Nanobody edits against a MaoC-like dehydratase domain

The target is the N-terminal MaoC-like dehydratase domain-containing protein from Pseudomonadota, and the sequence used may be a single domain of it.

Target sequence: MVDPLTTFEAAEIGRPLREGHIRLTQADVDAFCALLGYDDPAYRADAPGGPVAPTSMGLTFGLRLGWEADVFPPGAIRVGDRNRYGVPARPGDDLTTVLTITARFVRRERKFLEYEMVTRNRTGDLVCSVAFTAIVP

The site is mostly helical and largely hydrophobic. One stretch of the target presents D28, A31, F32, A34, L35 and L36, and another presents S56, M57, L59, T60, F61, L63, R64 and W67. Strand residue I22 and loop residue Y38 complete it.

Starting nanobody: QVQLQESGGGLVQAGGSLRLSCAASAADRFIVGMGWYRQAPGKERAAAAAADSGGTTTAADSVKGRFTISRDNAKNTVYLQMNSLKPEDTAVYYCAALKWRSTISMYWGQGTQVTVSS

Predicted starting complex, target first:
Amino acid sequence: MVDPLTTFEAAEIGRPLREGHIRLTQADVDAFCALLGYDDPAYRADAPGGPVAPTSMGLTFGLRLGWEADVFPPGAIRVGDRNRYGVPARPGDDLTTVLTITARFVRRERKFLEYEMVTRNRTGDLVCSVAFTAIVP
Amino acid sequence: QVQLQESGGGLVQAGGSLRLSCAASAADRFIVGMGWYRQAPGKERAAAAAADSGGTTTAADSVKGRFTISRDNAKNTVYLQMNSLKPEDTAVYYCAALKWRSTISMYWGQGTQVTVSS
């Protein structure tokens, strides 16, 4: 069911719409690396200075939360995305991802919403941000 | 459970091309990566190419420049375009998908045979 607070008319800039939490484990990093063929020593449990997750793994934290039908109105068309990266995620991190609407506007008689999914670690450091724009009814 | 449907394998002469496709069960929104592994006779299964949902792709050194992976996130479908095929590419090709909801799990297709003749 689409959240009524994500319609163009009801959208509220900056208000959190979704919040997700993940405890990242080495097993999670290992499985991601195994599928994608990542073998950098930095991803291994015995990495000097402690392991990190691949940077691209950070995109999955936000994309998973923002792709679902309960956020996008029926008929929405995604027309672009922008990614930002901060500190690496590490096995053992408690990660929080928050979805907000960051813009609402009309251009050429079409309604647009912009969304941002920001993932932060326990100390509030940015891990990854995925922002995208959609044409909405 | 993720169910994977592979297609596109077959017999081809060296230098030829094939395109593999693999669709994950349509409703599974938690797939964060998909890719292809291959197992030649007498060898271990090895990664060939993969793509994550953010658009990052990888390919094994042995296929770089010849194989191209692409992913349709809306359909949870991955494609492998295989060009300039060599007899060494003969293998069973397995689709794999990585699902992450609360824990991360990998799922495998049943495999499709690719045979490259001299």

Residues are numbered sequentially along each chain, without an antibody numbering scheme. All structures and effects on binding are model predictions, with no experiment behind them. Each trial is compared with the reference, the best design so far, which is initially the starting nanobody. Edits always refer to the binder.

Trial 1. R29H with A50W is predicted to weaken binding, and the variant cannot be placed reliably. In the reference, R29 in CDR1 forms a salt bridge with target E68, and A50 in CDR2 rests against target L36. Histidine is shorter and mostly uncharged, while tryptophan needs far more room than alanine, so either edit could be responsible.

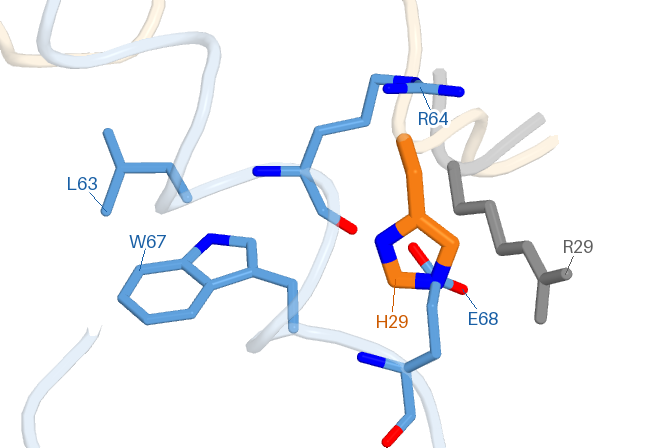
R29H overlaid on the reference pose near target R64, W67 and E68, with the old side chain gray, the new one orange and target residues blue. The close-ups each come from a single predicted structure, whose polar contacts are dashed; some don't hold up in repeat predictions, and the text doesn't count them.

Trial 2. With G35Y and A96S, computed binding goes down and the pose becomes uncertain. Binder G35 in CDR1 and A96 in CDR3 each graze target L35 in the reference. A tyrosine ring may crowd this leucine, and serine brings a hydroxyl toward a nonpolar surface.

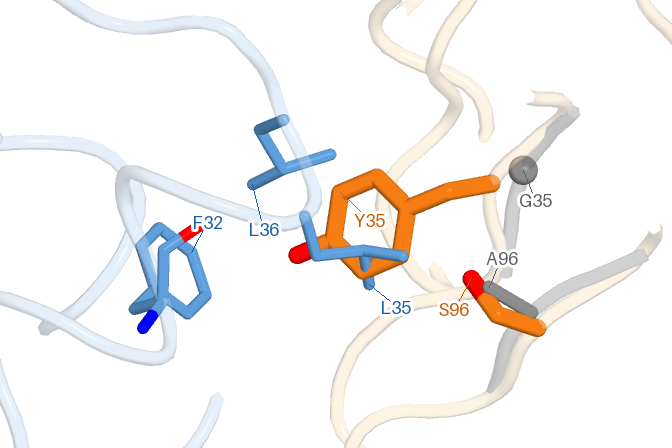
G35Y and A96S overlaid on the reference pose beside target F32, L35 and L36.

Trial 3. G33I and D52K give weaker predicted binding, with no dependable pose. Binder G33 in CDR1 only brushes target L35, whereas D52 in CDR2 lies against target F32 and L36 and hydrogen-bonds to target S56. Both replacements are larger, and lysine also reverses the charge, so crowding near these hydrophobic residues is a plausible cause.

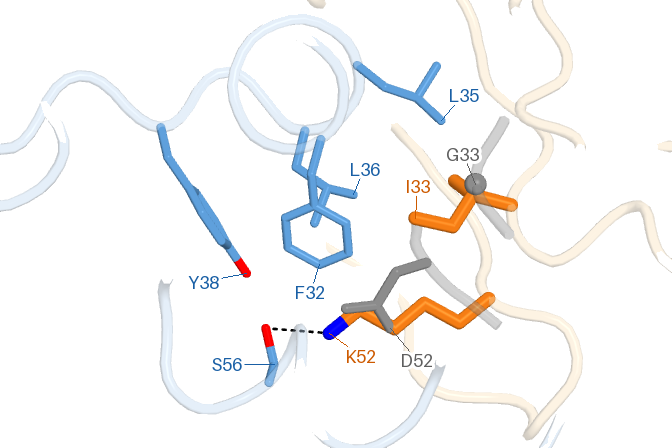
D52K and G33I with target F32, L35, L36 and S56.

Trial 4. Under T58I and L98I, the modelled interface deteriorates and the binder's placement is unresolved. In the reference, T58 in CDR2 hydrogen-bonds to the backbone of target L36 and touches target Y38, while L98 in CDR3 covers target A31, F32 and L35. Isoleucine lacks threonine's hydroxyl, and it branches closer to the backbone than leucine, which may spoil the fit at 98.

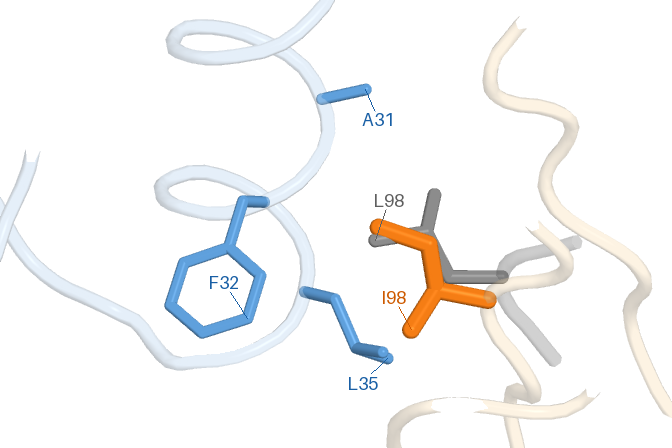
L98I against target A31, F32 and L35.

Trial 5. The variant with G33A and S105T is predicted to bind much more tightly. A33 lightly touches target L36 as well as target L35, which glycine already grazed. Position 105 in CDR3 has no lasting target contact before or after. Elsewhere, binder I104 gains a backbone hydrogen bond to target D28, and binder M106 loses contact with target L35. The added methyl at 33 may fill a small gap or steady the loop, but these modest changes do not fully explain the gain, and neither edit is tested alone. Both are carried into the new reference.

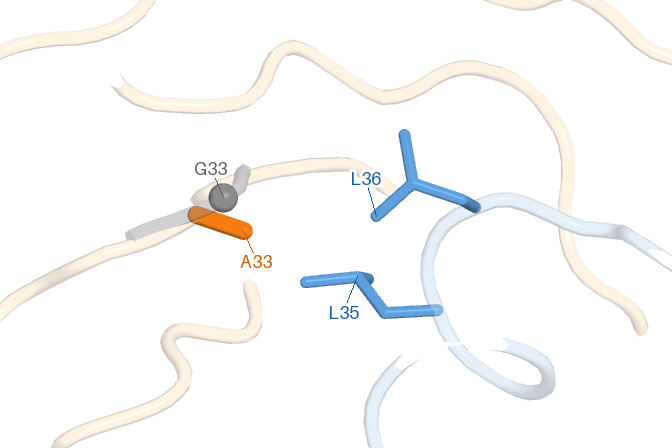
G33A next to target L35 and L36.

Trial 6. A33R with D52N makes predicted binding much weaker and leaves no trustworthy pose. Arginine puts a long, charged chain where alanine just meets target L35 and L36. Asparagine keeps the size of binder D52, which now rests on target F32, but removes its charge. Arginine seems the likelier problem, consistent with limited room at 33.

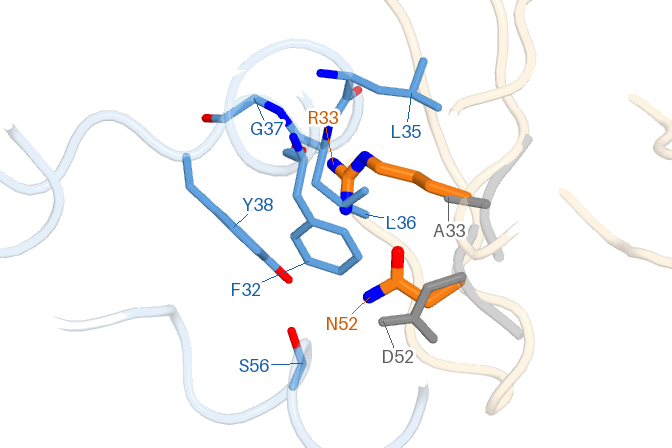
D52N and A33R overlaid on the reference pose near target F32, L35, L36 and S56.

Trial 7. After D52T and T56V, computed binding is essentially unchanged. T52 keeps the contact with target F32 and adds target L36, while V56 in CDR2 sits against target S56 as threonine did. Binder W100 in CDR3 loses its contact with target D28. Neither the charge at 52 nor the hydroxyl at 56 appears essential, but the edits are not carried forward.

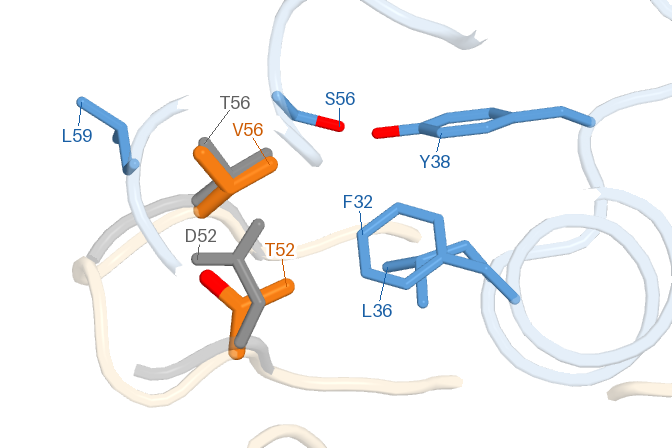
D52T and T56V with target F32, L36 and S56.

Trial 8. R29G and A33M cause the modelled interface to deteriorate sharply, and no reliable pose emerges. In the current reference, binder R29 lies on target W67 and forms a salt bridge with target D70, and glycine can supply neither side-chain interaction. Methionine is hydrophobic, like target L35 and L36 beside it, but may be too long for position 33.

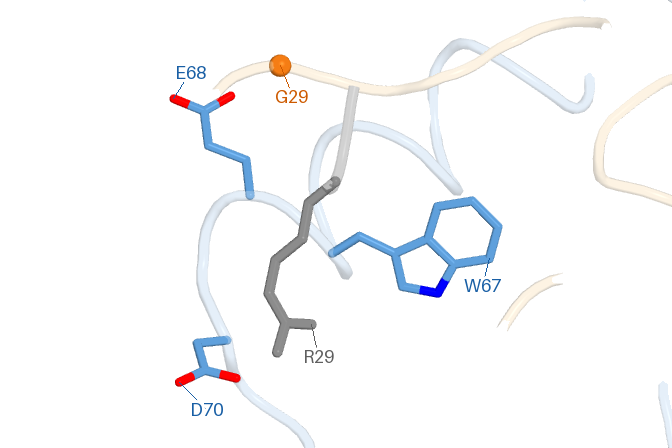
R29G overlaid on the reference pose near target W67, E68 and D70.

Trial 9. A50V with T56R is predicted to weaken binding greatly, leaving the pose in doubt. Binder A50 fits against target L35 and L36, where even valine may be too bulky, as tryptophan may be in trial 1. At 56, arginine is much longer than either threonine or valine, both of which sit against target S56, and it adds a charge.

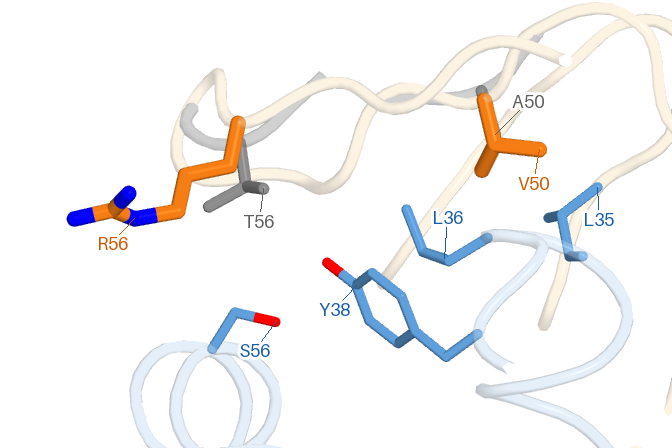
T56R and A50V overlaid on the reference pose near target L35, L36 and S56.

Trial 10. With T58S and R101E, predicted binding is stronger. S58 retains the hydrogen bond to the backbone of target L36 but no longer reaches target Y38. E101 in CDR3 keeps the backbone hydrogen bond to target R64, and its negative charge may suit that neighbor better, although no salt bridge is seen. Binder F30 in CDR1 gains contacts with target L63, R64 and W67, while binder W100 loses target L24, D28 and M57. The gain cannot be assigned to one edit, and both enter the reference.

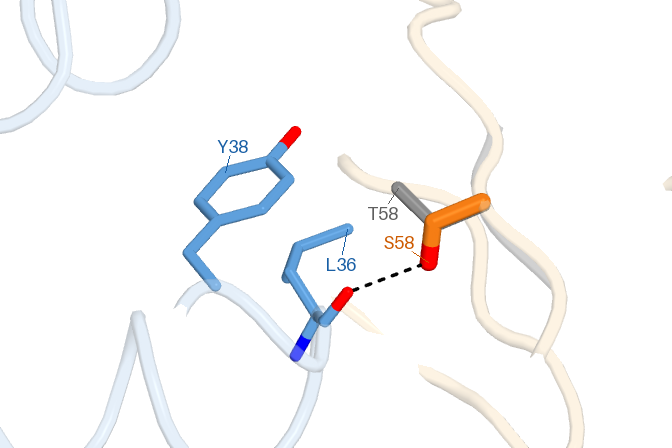
T58S beside target L36 and Y38.

Trial 11. D28G and V32P leave predicted binding about level. In CDR1, binder D28 only grazes target W67, whereas G28 makes a backbone hydrogen bond to it. P32 gives up valine's contact with target F32 and only skims target T60. Binder F30, A33 and M106 gain contacts with target T60, L35 and A34, respectively. Gains and losses may cancel, and the reference stands.

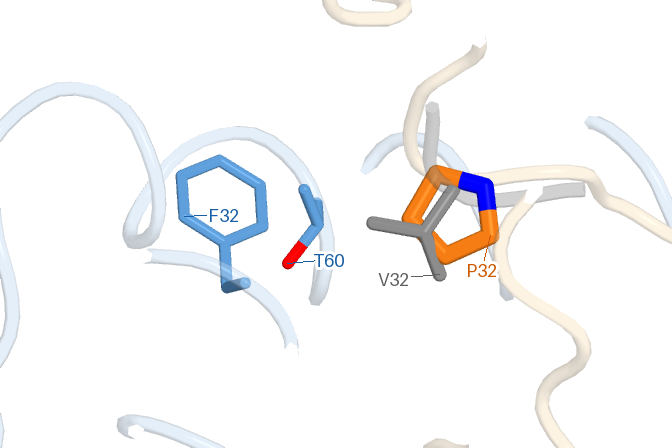
V32P with target F32 and T60.

Trial 12. For D28E with S53N, computed binding goes down steeply. Binder E28 loses the faint contact that aspartate had with target W67. In CDR2, S53 lightly touches target T60 and L63, whereas N53 rests more firmly on L63 alone, and binder W100 regains target L24 and M57. A polar amide may be unwelcome against leucine, but the contacts do not account for a loss this large.

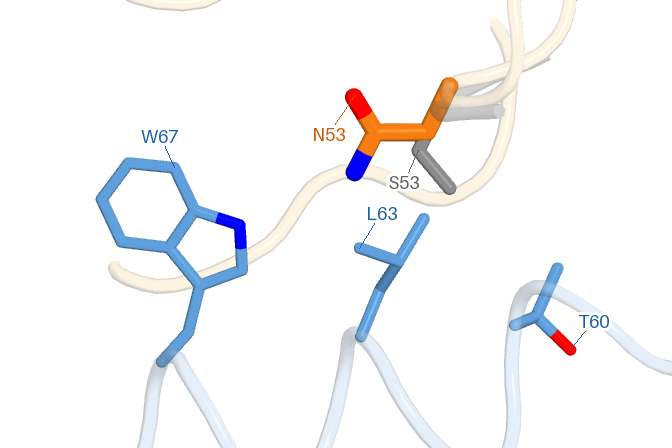
S53N near target T60, L63 and W67.

Trial 13. The variant carrying L98I and W100V is predicted to bind more weakly, and in a different pose. Position 98 trades target A31, F32 and L35 for L36. Binder W100 spans target I22, T60, F61 and R64, whereas V100 keeps T60 and R64, adds L63 and loses I22 and F61. The broad indole ring probably helps hold the reference orientation, although the edit at 98 may also drive the shift.

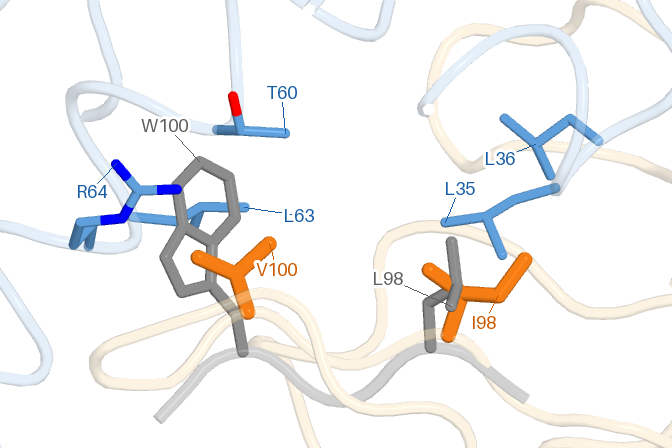
W100V and L98I with target L35, L36, T60, L63 and R64, with the old binder overlaid on the new pose.

Trial 14. A96L with L98I gives far weaker predicted binding and no convincing pose. Leucine at 96 adds bulk where alanine only just reaches target L35, and isoleucine reshapes the contact with target A31, F32 and L35. Every variant containing L98I fares worse, which suggests that leucine's shape matters, though a second edit always accompanies it.

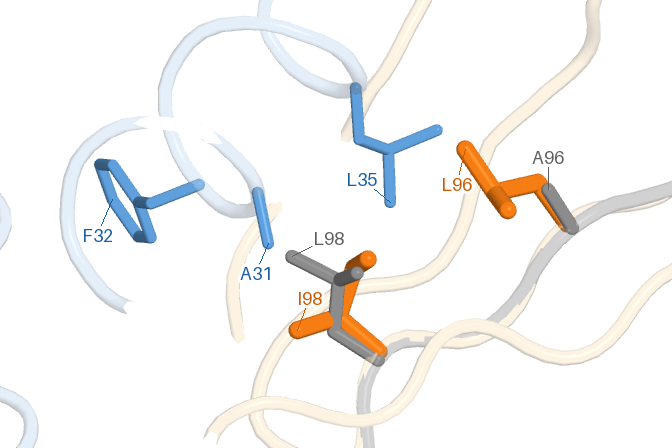
L98I and A96L overlaid on the reference pose near target A31, F32 and L35.

Trial 15. With F30Y and L98F, the modelled interface deteriorates severely and the binder cannot be positioned with confidence. Binder F30 nestles against target L63, R64 and W67, where an added hydroxyl may lack room or a partner. At 98, a rigid ring may fit target A31, F32 and L35 less well than leucine does.

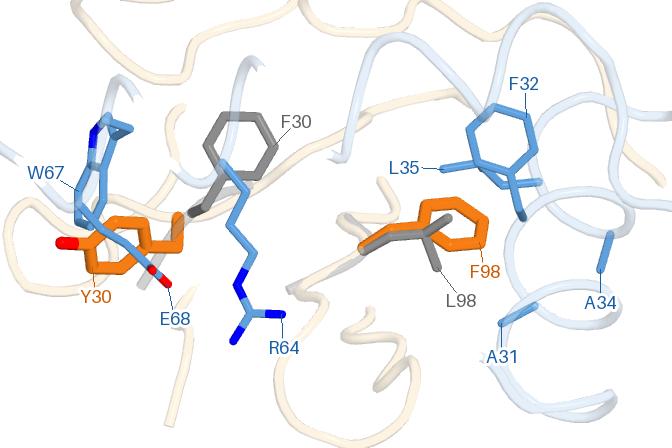
F30Y and L98F overlaid on the reference pose near target A31, F32, L35, R64 and W67.

The best design overall is the one from trial 10, which carries G33A, T58S, R101E and S105T. Its interface is modelled with confidence, and it is predicted to bind much more tightly than the starting nanobody.

Final nanobody: QVQLQESGGGLVQAGGSLRLSCAASAADRFIVAMGWYRQAPGKERAAAAAADSGGTTSAADSVKGRFTISRDNAKNTVYLQMNSLKPEDTAVYYCAALKWESTITMYWGQGTQVTVSS

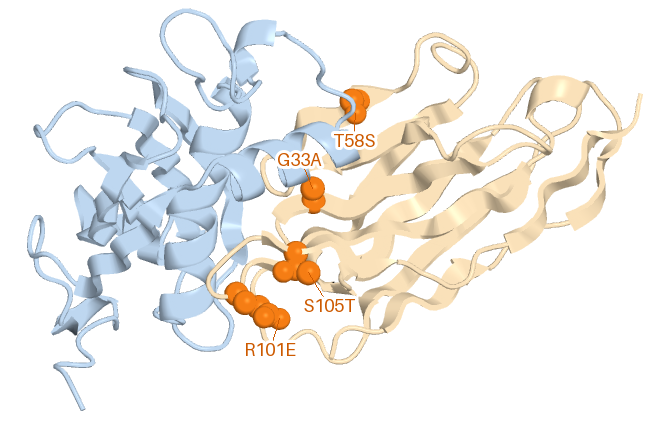
The whole final complex, with the target pale blue, the binder pale orange and side chains that differ from the start shown as orange spheres.

The predictions favor a close hydrophobic fit over both helical stretches, with the caveat that every edit is tested as part of a pair. Leucine at binder position 98 covers target A31, F32 and L35, and small residues at 33, 35, 50 and 96 appear to leave room for target L35 and L36. On the other stretch, aromatic side chains carry the interface: binder F30 meets target L63, R64 and W67, and binder W100 meets target I22, T60, F61 and R64.

Hydrogen bonds involving the backbone surround this core. They link binder framework residue Y37 to target A34, binder S58 to target L36, binder E101 to target R64, and binder I104 to target D28. A small hydroxyl side chain at 58 is favored, together with glutamate at 101, and positions 52 and 56 tolerate compact alternatives such as threonine and valine, respectively.

The predictions argue against residues larger than alanine at 33, 35, 50 and 96, long positive side chains at 52 and 56, and replacing R29, F30, L98 or W100 with the alternatives tried. Above all, they favor keeping bulk away from target L35 and L36, even when that bulk is hydrophobic.